# Mutating a minibinder against an Enterococcus metallo-endopeptidase

The target is an ImmA/IrrE family metallo-endopeptidase from Enterococcus.

Target sequence: MDNIEDLLKENGIDVEITNIESEGFYLPKLRTIFINQNLDELEQKKVLLHESRHALSHNELISLYSKTVFHSKMEDEANRFMIEVLLQDYMNLFALSVDQINYMKFMDYYGIGYDCEEYIKKLLVNYVTSSMYLNVI

Starting binder sequence: SMSEEDKRELMRLVVRKFLERAPEEPGPDADDLREIIEEVIEEEGYEGVDREEIFERVKDILREYAEEQGPEGVGFSVEALN

Here is the predicted structure of the unmutated complex.
């Protein structure tokens, strides 16, 4: 995936940057991501990536199941997608390998909320473990 | 008559304008929604618009949005939309 904006356009998903109450959201019936125009550039990118997962996933099942269960799962998936993309950007920007990443500095750089801390720690452990495993072969 | 793609674009613009008013106090209501629909039609030059269809479809979209976000998170009252 070379450019999230290109992927969204290929899937018929529009992006509106405007004055809204929240940081952003996706409206499925409009196929539109709304992003708060008052966020700075990094925050808008975070919101775009988070909402892009909602927009690109299949969410037809939410009306058939408990909204609470699907809402939590969808938010977890969107956050994970956002974090994975930002982590790759961070490593490229600072020329870091996965074993050189300080998760607190990563989170501070992008302003990532503490509710994602445990996932980020697990992700970094998994990446390091996977890298070390491949090197043993 | 309007294609579904044109209707979606019209409704997107209407929702954008409606939500832009959400930080105001009081937030927008059904009368504001009707005004916004007319405003977008005029500004964009849409023709052949079934205004009542658009009004009802946008209300459904906004109602679903409010259900997902909770009443304090949206800046308008679902009851005010009827």
């Amino acid at each position: 995936m070379d450019n999230i904006e290109d992927l969204l356009k290929e899937n018929g998903i529009d992006v509106e940057i405007t004055n809204i109450e929240s940081e952003g959201f996706y409206l499925p019936k409009l196929r539109t991501i709304f992003i708060n125009q008052n966020l700075d550039e990094l925050e808008q990118k975070k919101v775009l990536l988070h909402e892009s997962r909602h927009a690109l996933s299949h969410n037809e099942l939410i009306s058939l199941y408990s909204k609470t269960v699907f809402h939590s799962k969808m938010e977890d998936e969107a956050n994970r997608f956002m974090i994975e993309v930002l982590l790759q950007d961070y490593m490229n920007l600072f020329a870091l390998s996965v074993d050189q990443i300080n998760y607190m500095k990563f989170m501070d750089y992008y302003g990532i909320g503490y509710d994602c801390e445990e996932y980020i720690k697990k992700l970094l452990v998994n990446y390091v473990t996977s890298s070390m495993y491949l090197n043993v072969i | 008559s309007m294609s579904e793609e044109d209707k979606r674009e019209l409704m997107r613009l209407v929702v954008r304008k409606f939500l832009e008013r959400a930080p105001e106090e009081p937030g927008p209501d059904a009368d504001d929604l009707r005004e916004i629909i007319e405003e977008v039609i005029e500004e964009e030059g849409y023709e052949g618009v079934d205004r009542e269809e658009i009004f009802e479809r946008v209300k459904d979209i906004l109602r679903e949005y409010a259900e997902e976000q909770g009443p304090e998170g949206v800046g308008f009252s679902v009851e005010a939309l009827n």

All structures and effects on binding described here are computed predictions, not measurements.

## Trial 1: E67S

Binder residue E67, in helix 3, only grazes the target's K67. With serine in its place, computed binding is essentially unchanged, and the starting design remains the current lead. S67 makes no consistent contact, which suggests that the glutamate contributes little despite the opposite charge nearby.

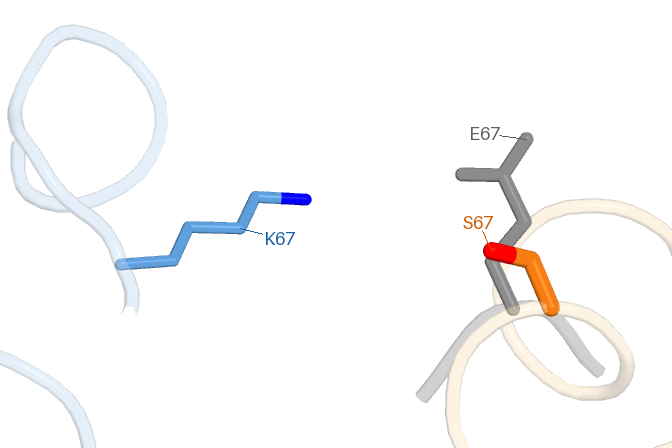
E67S beside target K67, with the old side chain in gray, the new one in orange and the target residue in blue. Here and below, any dashes link polar atoms that lie close in one sampled model; the description keeps to bonds found in a majority of the models.

## Trial 2: E64K

The binder's E64, also in helix 3, lies against target K29 and forms a salt bridge with it. The lysine variant is predicted to bind worse and is dropped. K64 places a positive charge close to K29, probably turning an attraction into a repulsion.

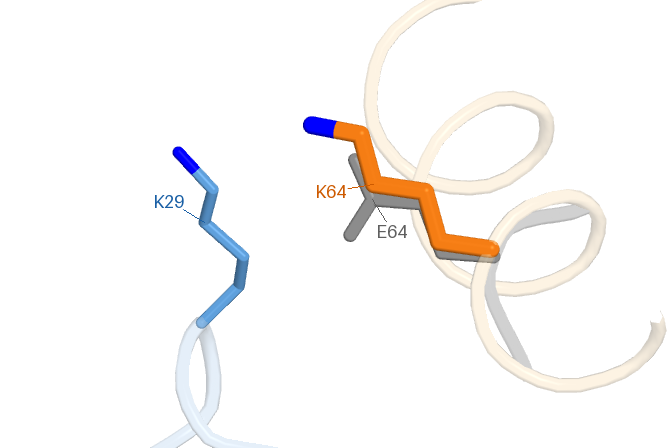
E64K beside target K29.

## Trial 3: S1P

S1, at the binder's N terminus, has no lasting contact with the target. Proline ranks about level with serine and is not kept. It too stays clear of the target, which likely explains the neutral result.

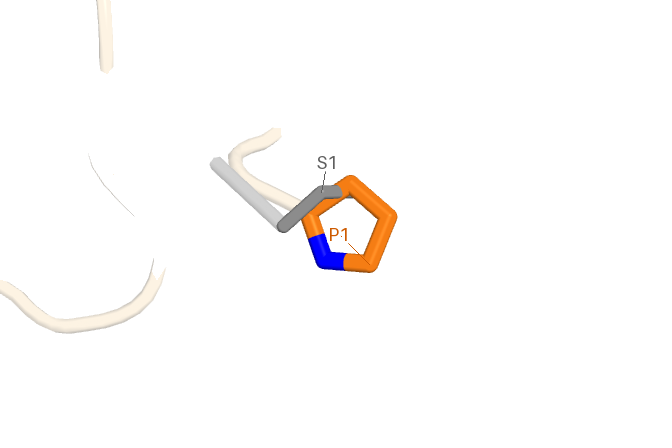
S1P, with no target residue near enough to show.

## Trial 4: R16Q

In binder helix 1, R16 forms a salt bridge with target E16 and rests against target T18. Computed binding goes down with glutamine, so arginine stays. The variant cannot be placed reliably on the target, leaving its contacts unknown, but a shorter, neutral side chain would be unable to keep the salt bridge.

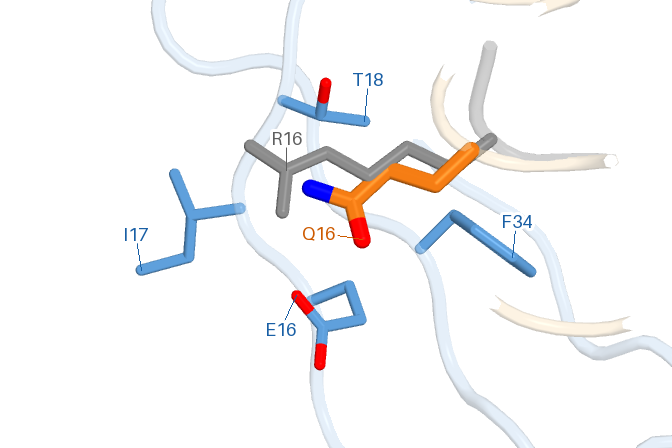
R16Q with target E16, I17, T18 and F34.

## Trial 5: Y65K and G73N

The binder's Y65, in helix 3, sits against target F25 and L27, while its loop residue G73 brushes target E21. The double mutant ranks higher and becomes the current lead.

K65 keeps both hydrophobic contacts and adds a hydrogen bond to the backbone of target Y26, a dual role suited to lysine's hydrocarbon stem and amino tip. The backbone of N73 hydrogen-bonds to that of target S22. Elsewhere, binder L19, E20 and I61 gain packing against target F34, T18 and L27, respectively. The new hydrogen bonds plausibly help, but neither mutation can be credited alone.

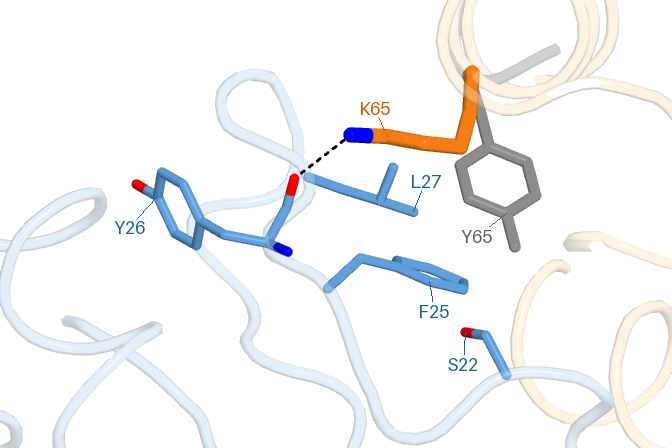
Y65K with target S22, F25, Y26 and L27.

## Trial 6: R12K

R12, in binder helix 1, touches target D14, E16 and T32 and forms salt bridges with both acids. The predicted effect of lysine is positive, and the mutation joins the current lead. K12 retains the salt bridges and the T32 contact, while binder E9 now lies near the like-charged target D14. Lysine may fit between the acids more comfortably, though the contacts do not explain the gain.

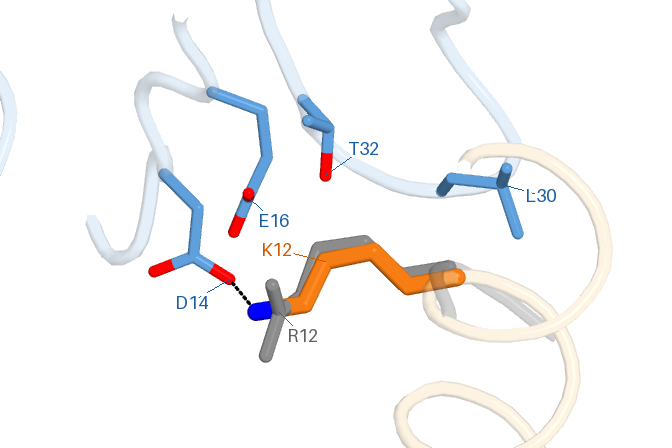
R12K with target D14, E16, L30 and T32.

## Trial 7: R16N

Asparagine now replaces binder R16, the partner of target E16 and T18. Computed binding goes down sharply, and the mutation is discarded. No dependable model of the complex emerges. Taken with the glutamine result, this suggests that the position needs positive charge, reach or both, and asparagine is the shorter of the two amides.

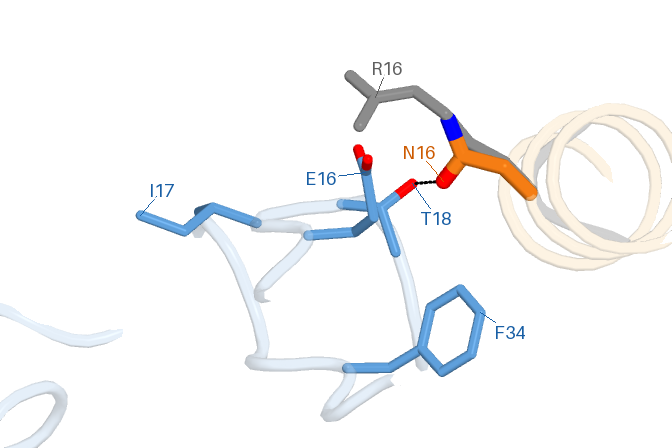
R16N with target E16, I17, T18 and F34.

## Trial 8: K12P and E72Q

Binder K12 pairs with target D14 and E16 and touches T32, while binder loop residue E72 skims target E21. The double mutant is predicted to bind far worse and is set aside. Its placement on the target is uncertain. Proline is the likelier cause, since it removes the charge and tends to disrupt a helix, but this trial does not separate the two mutations.

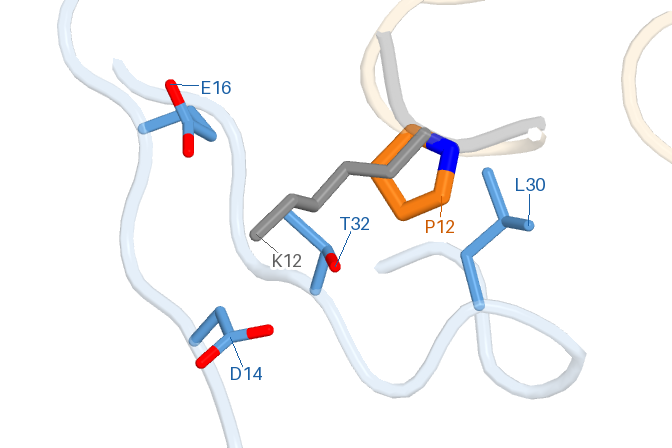
K12P, overlaid on the earlier design's pose, with target D14, E16, L30 and T32.

## Trial 9: K65R

The binder's K65 lies across target F25 and L27 and hydrogen-bonds to the target's Y26 backbone. The arginine variant ranks lower, so lysine is retained. R65 keeps the hydrophobic contacts but bonds to target S22 instead. Binder N73 loses its own bond to S22, and binder P23 loses contact with target I20. The larger side chain seems to disturb its neighbors even though the charge is conserved.

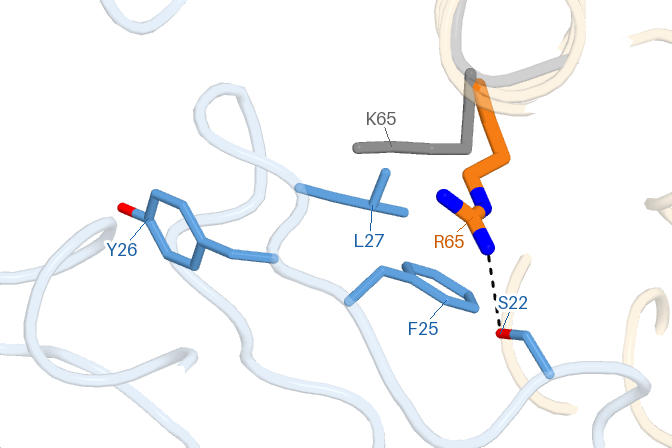
K65R with target S22, F25, Y26 and L27.

## Trial 10: I61Y

I61, in binder helix 3, nestles against target L27, K29 and L30. Tyrosine has a strongly negative predicted effect and is rejected. Y61 still meets K29 and L30 but misses L27, and binder E20 and P23 lose their packing against target T18 and I20. The ring is probably too bulky here, unsettling helix 1 as well.

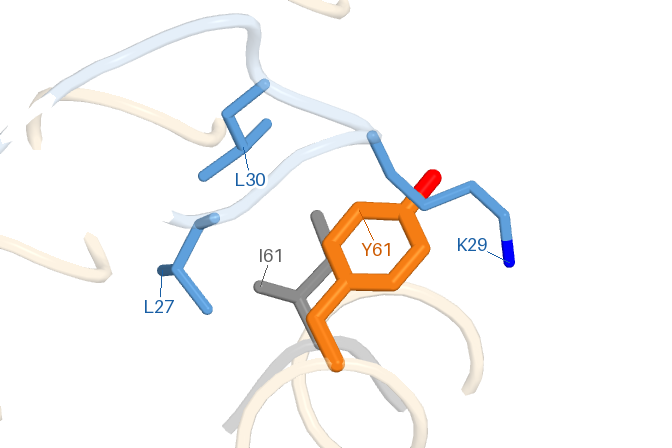
I61Y with target L27, K29 and L30.

## Trial 11: E68D

In the current lead, E68 of helix 3 touches target S66. Shortening it to aspartate sends computed binding down, and glutamate stays. D68 contacts the target's Y65 instead. Because the charge is the same, the loss may reflect reduced reach or aspartate's lower preference for helices.

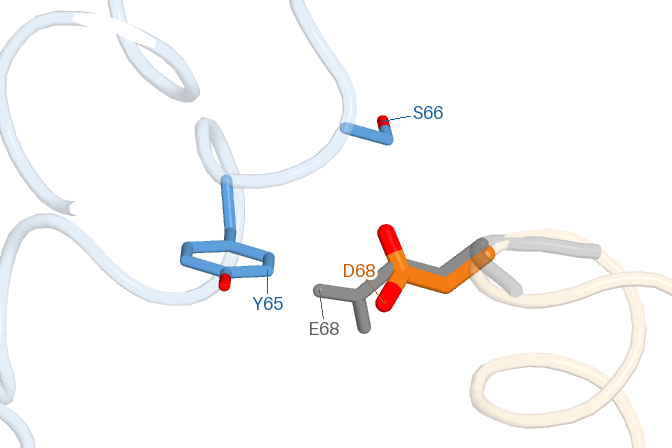
E68D with target Y65 and S66.

## Trial 12: P23V

Binder P23, in helix 1, rests against target N19 and I20. With valine the design is predicted to bind better, and it becomes the current lead. V23 keeps both contacts and also reaches target E21. Its branched side chain may cover this target loop more fully, and removing proline may also relax the binder's backbone.

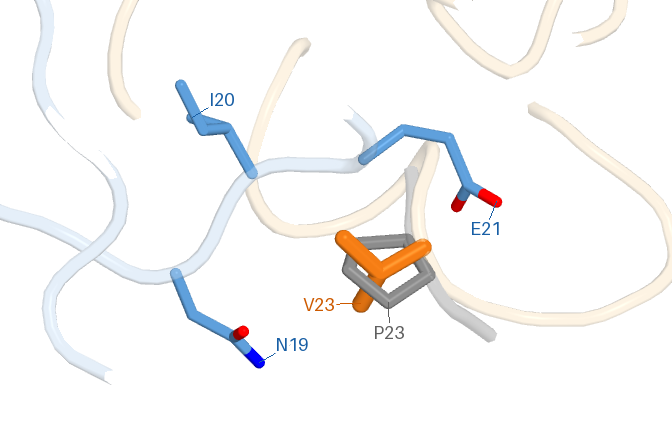
P23V with target N19, I20 and E21.

## Trial 13: E68K

In the updated lead, binder E68 hydrogen-bonds to target H71. The lysine variant ranks far lower and is not carried forward. K68 finds no stable partner and the binder shifts, losing the contact from its I61 to target L27 and the bond from its K65 to target Y26. Together with E68D, this suggests that both glutamate's length and its acidic tip matter.

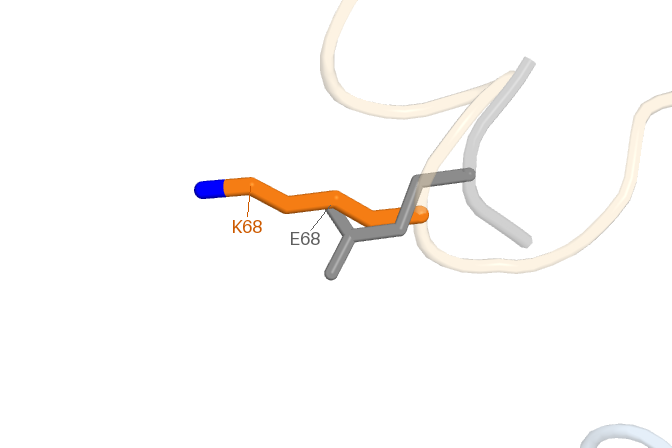
E68K, with the old binder overlaid on the new pose and no target residue near enough to show.

## Trial 14: R8M and I61T

R8, in binder helix 1, touches target L30, and binder I61 contacts target L27, K29 and L30. Computed binding goes down with the pair, and neither mutation is kept. M8 meets K29 and L30, while T61 retains only L27 and L30; binder E64 gains packing against K29. A small polar threonine may suit this leucine patch poorly, although R8M could also be responsible.

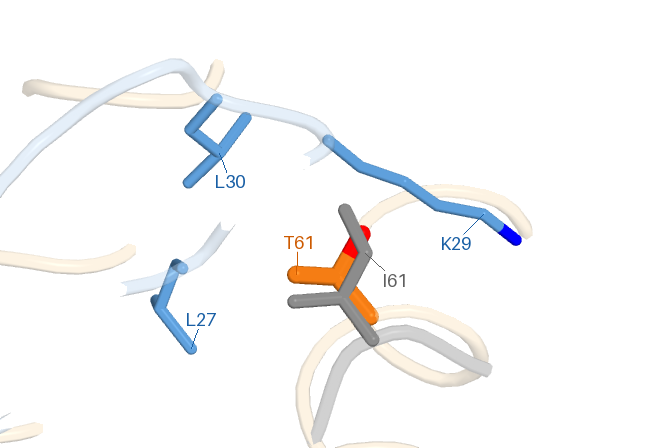
I61T with target L27, K29 and L30.

## Trial 15: E72M

The binder's loop residue E72 makes only glancing contact with target E21. The predicted effect of methionine is neutral, leaving the current lead in place. M72 is just as peripheral, and a new contact between binder Q69 and target F25 brings no evident benefit. This side chain appears to matter little.

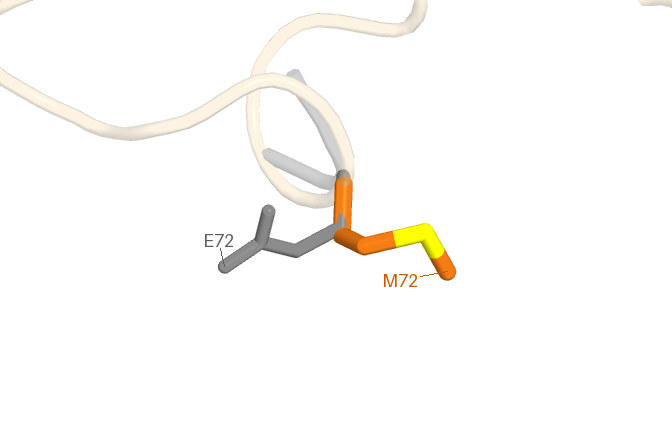
E72M, with no target residue close enough to draw.

## Trial 16: I61V

Valine trims one carbon from binder I61, which sits against target L27, K29 and L30. The variant ranks about the same, and isoleucine is retained. V61 preserves all of these contacts, suggesting that a compact, branched, nonpolar side chain is sufficient.

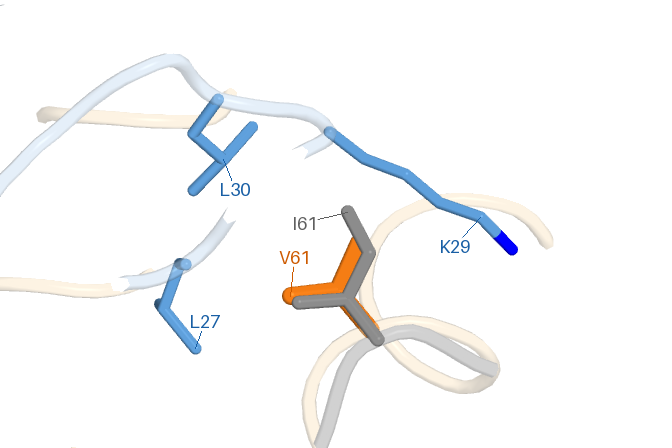
I61V with target L27, K29 and L30.

## Trial 17: L19W and N73L

L19, in binder helix 1, fits among target I20, F25 and F34, while binder N73 shares a backbone hydrogen bond with target S22. The double mutant is predicted to bind much worse and is dropped. W19 keeps I20 and F25 but trades F34 for target L27. L73 loses the hydrogen bond and only grazes target E21 and S22. An oversized ring, an altered loop or both could account for the result.

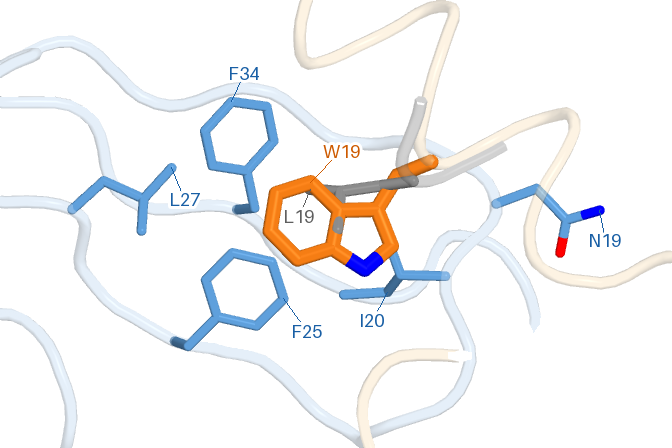
L19W with target N19, I20, F25, L27 and F34.

## Trial 18: L19I

Binder L19, in contact with target I20, F25 and F34, is now changed alone to its isomer, isoleucine. Computed binding goes down steeply, and leucine stays. I19 touches I20 and F25 but not F34, and binder K65 loses its bond to target Y26. Binder R8 gains a salt bridge to target D14 and a hydrogen bond to the target's L30 backbone, without making up the difference. Branching nearer the backbone probably keeps isoleucine from filling the site as leucine does.

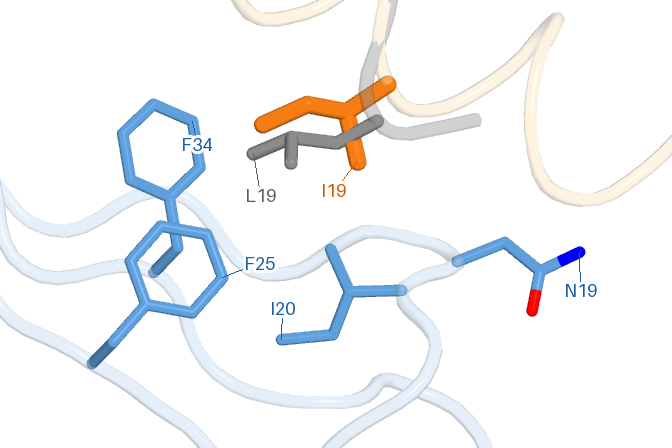
L19I with target N19, I20, F25 and F34.

## The final design

The best design is the lead from trial 12, carrying R12K, P23V, Y65K and G73N. It ranks far higher than the starting binder, and its interface is predicted with confidence.

Final binder sequence: SMSEEDKRELMKLVVRKFLERAVEEPGPDADDLREIIEEVIEEEGYEGVDREEIFERVKDILREKAEEQGPENVGFSVEALN

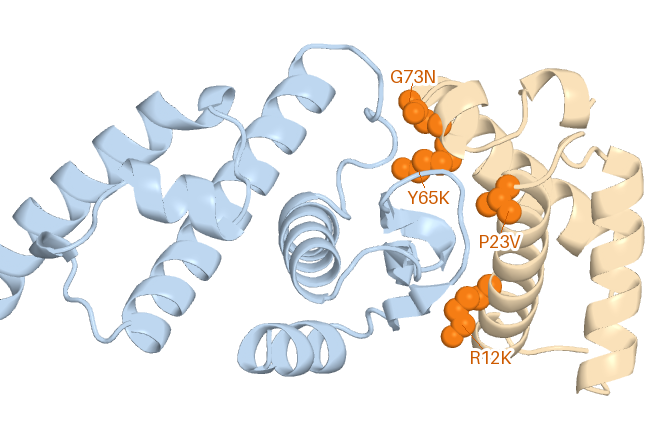
The final complex, with the target in pale blue, the binder in pale orange and side chains that differ from the start as orange spheres.

## What this target wants from a binder

The predictions favor a hydrophobic center built from aliphatic side chains of modest size. Binder position 19 prefers leucine against target I20, F25 and F34, where even isoleucine is costly. Position 61 accepts isoleucine or valine against target L27, K29 and L30, but not tyrosine. Valine is favored over proline at position 23, beside the target loop from N19 to E21. Binder M11 and V15 also cover target L30, though neither is tested.

Around this center, the models favor complementary charges: binder K12 and R16 facing the acidic target patch of D14 and E16, and binder E64 facing target K29. Hydrogen bonds complete the interface, from binder K65 to the target's Y26 backbone, E68 to target H71, E20 to target T18, and the N73 backbone to that of target S22.

The predictions argue against neutral amides at binder position 16, charge reversal at 64 or 68, and probably proline at 12. Conservative swaps also deserve care, since K65R and E68D both rank lower despite preserving charge. The single mutations tried at peripheral positions 1, 67 and 72 leave computed binding about where it was.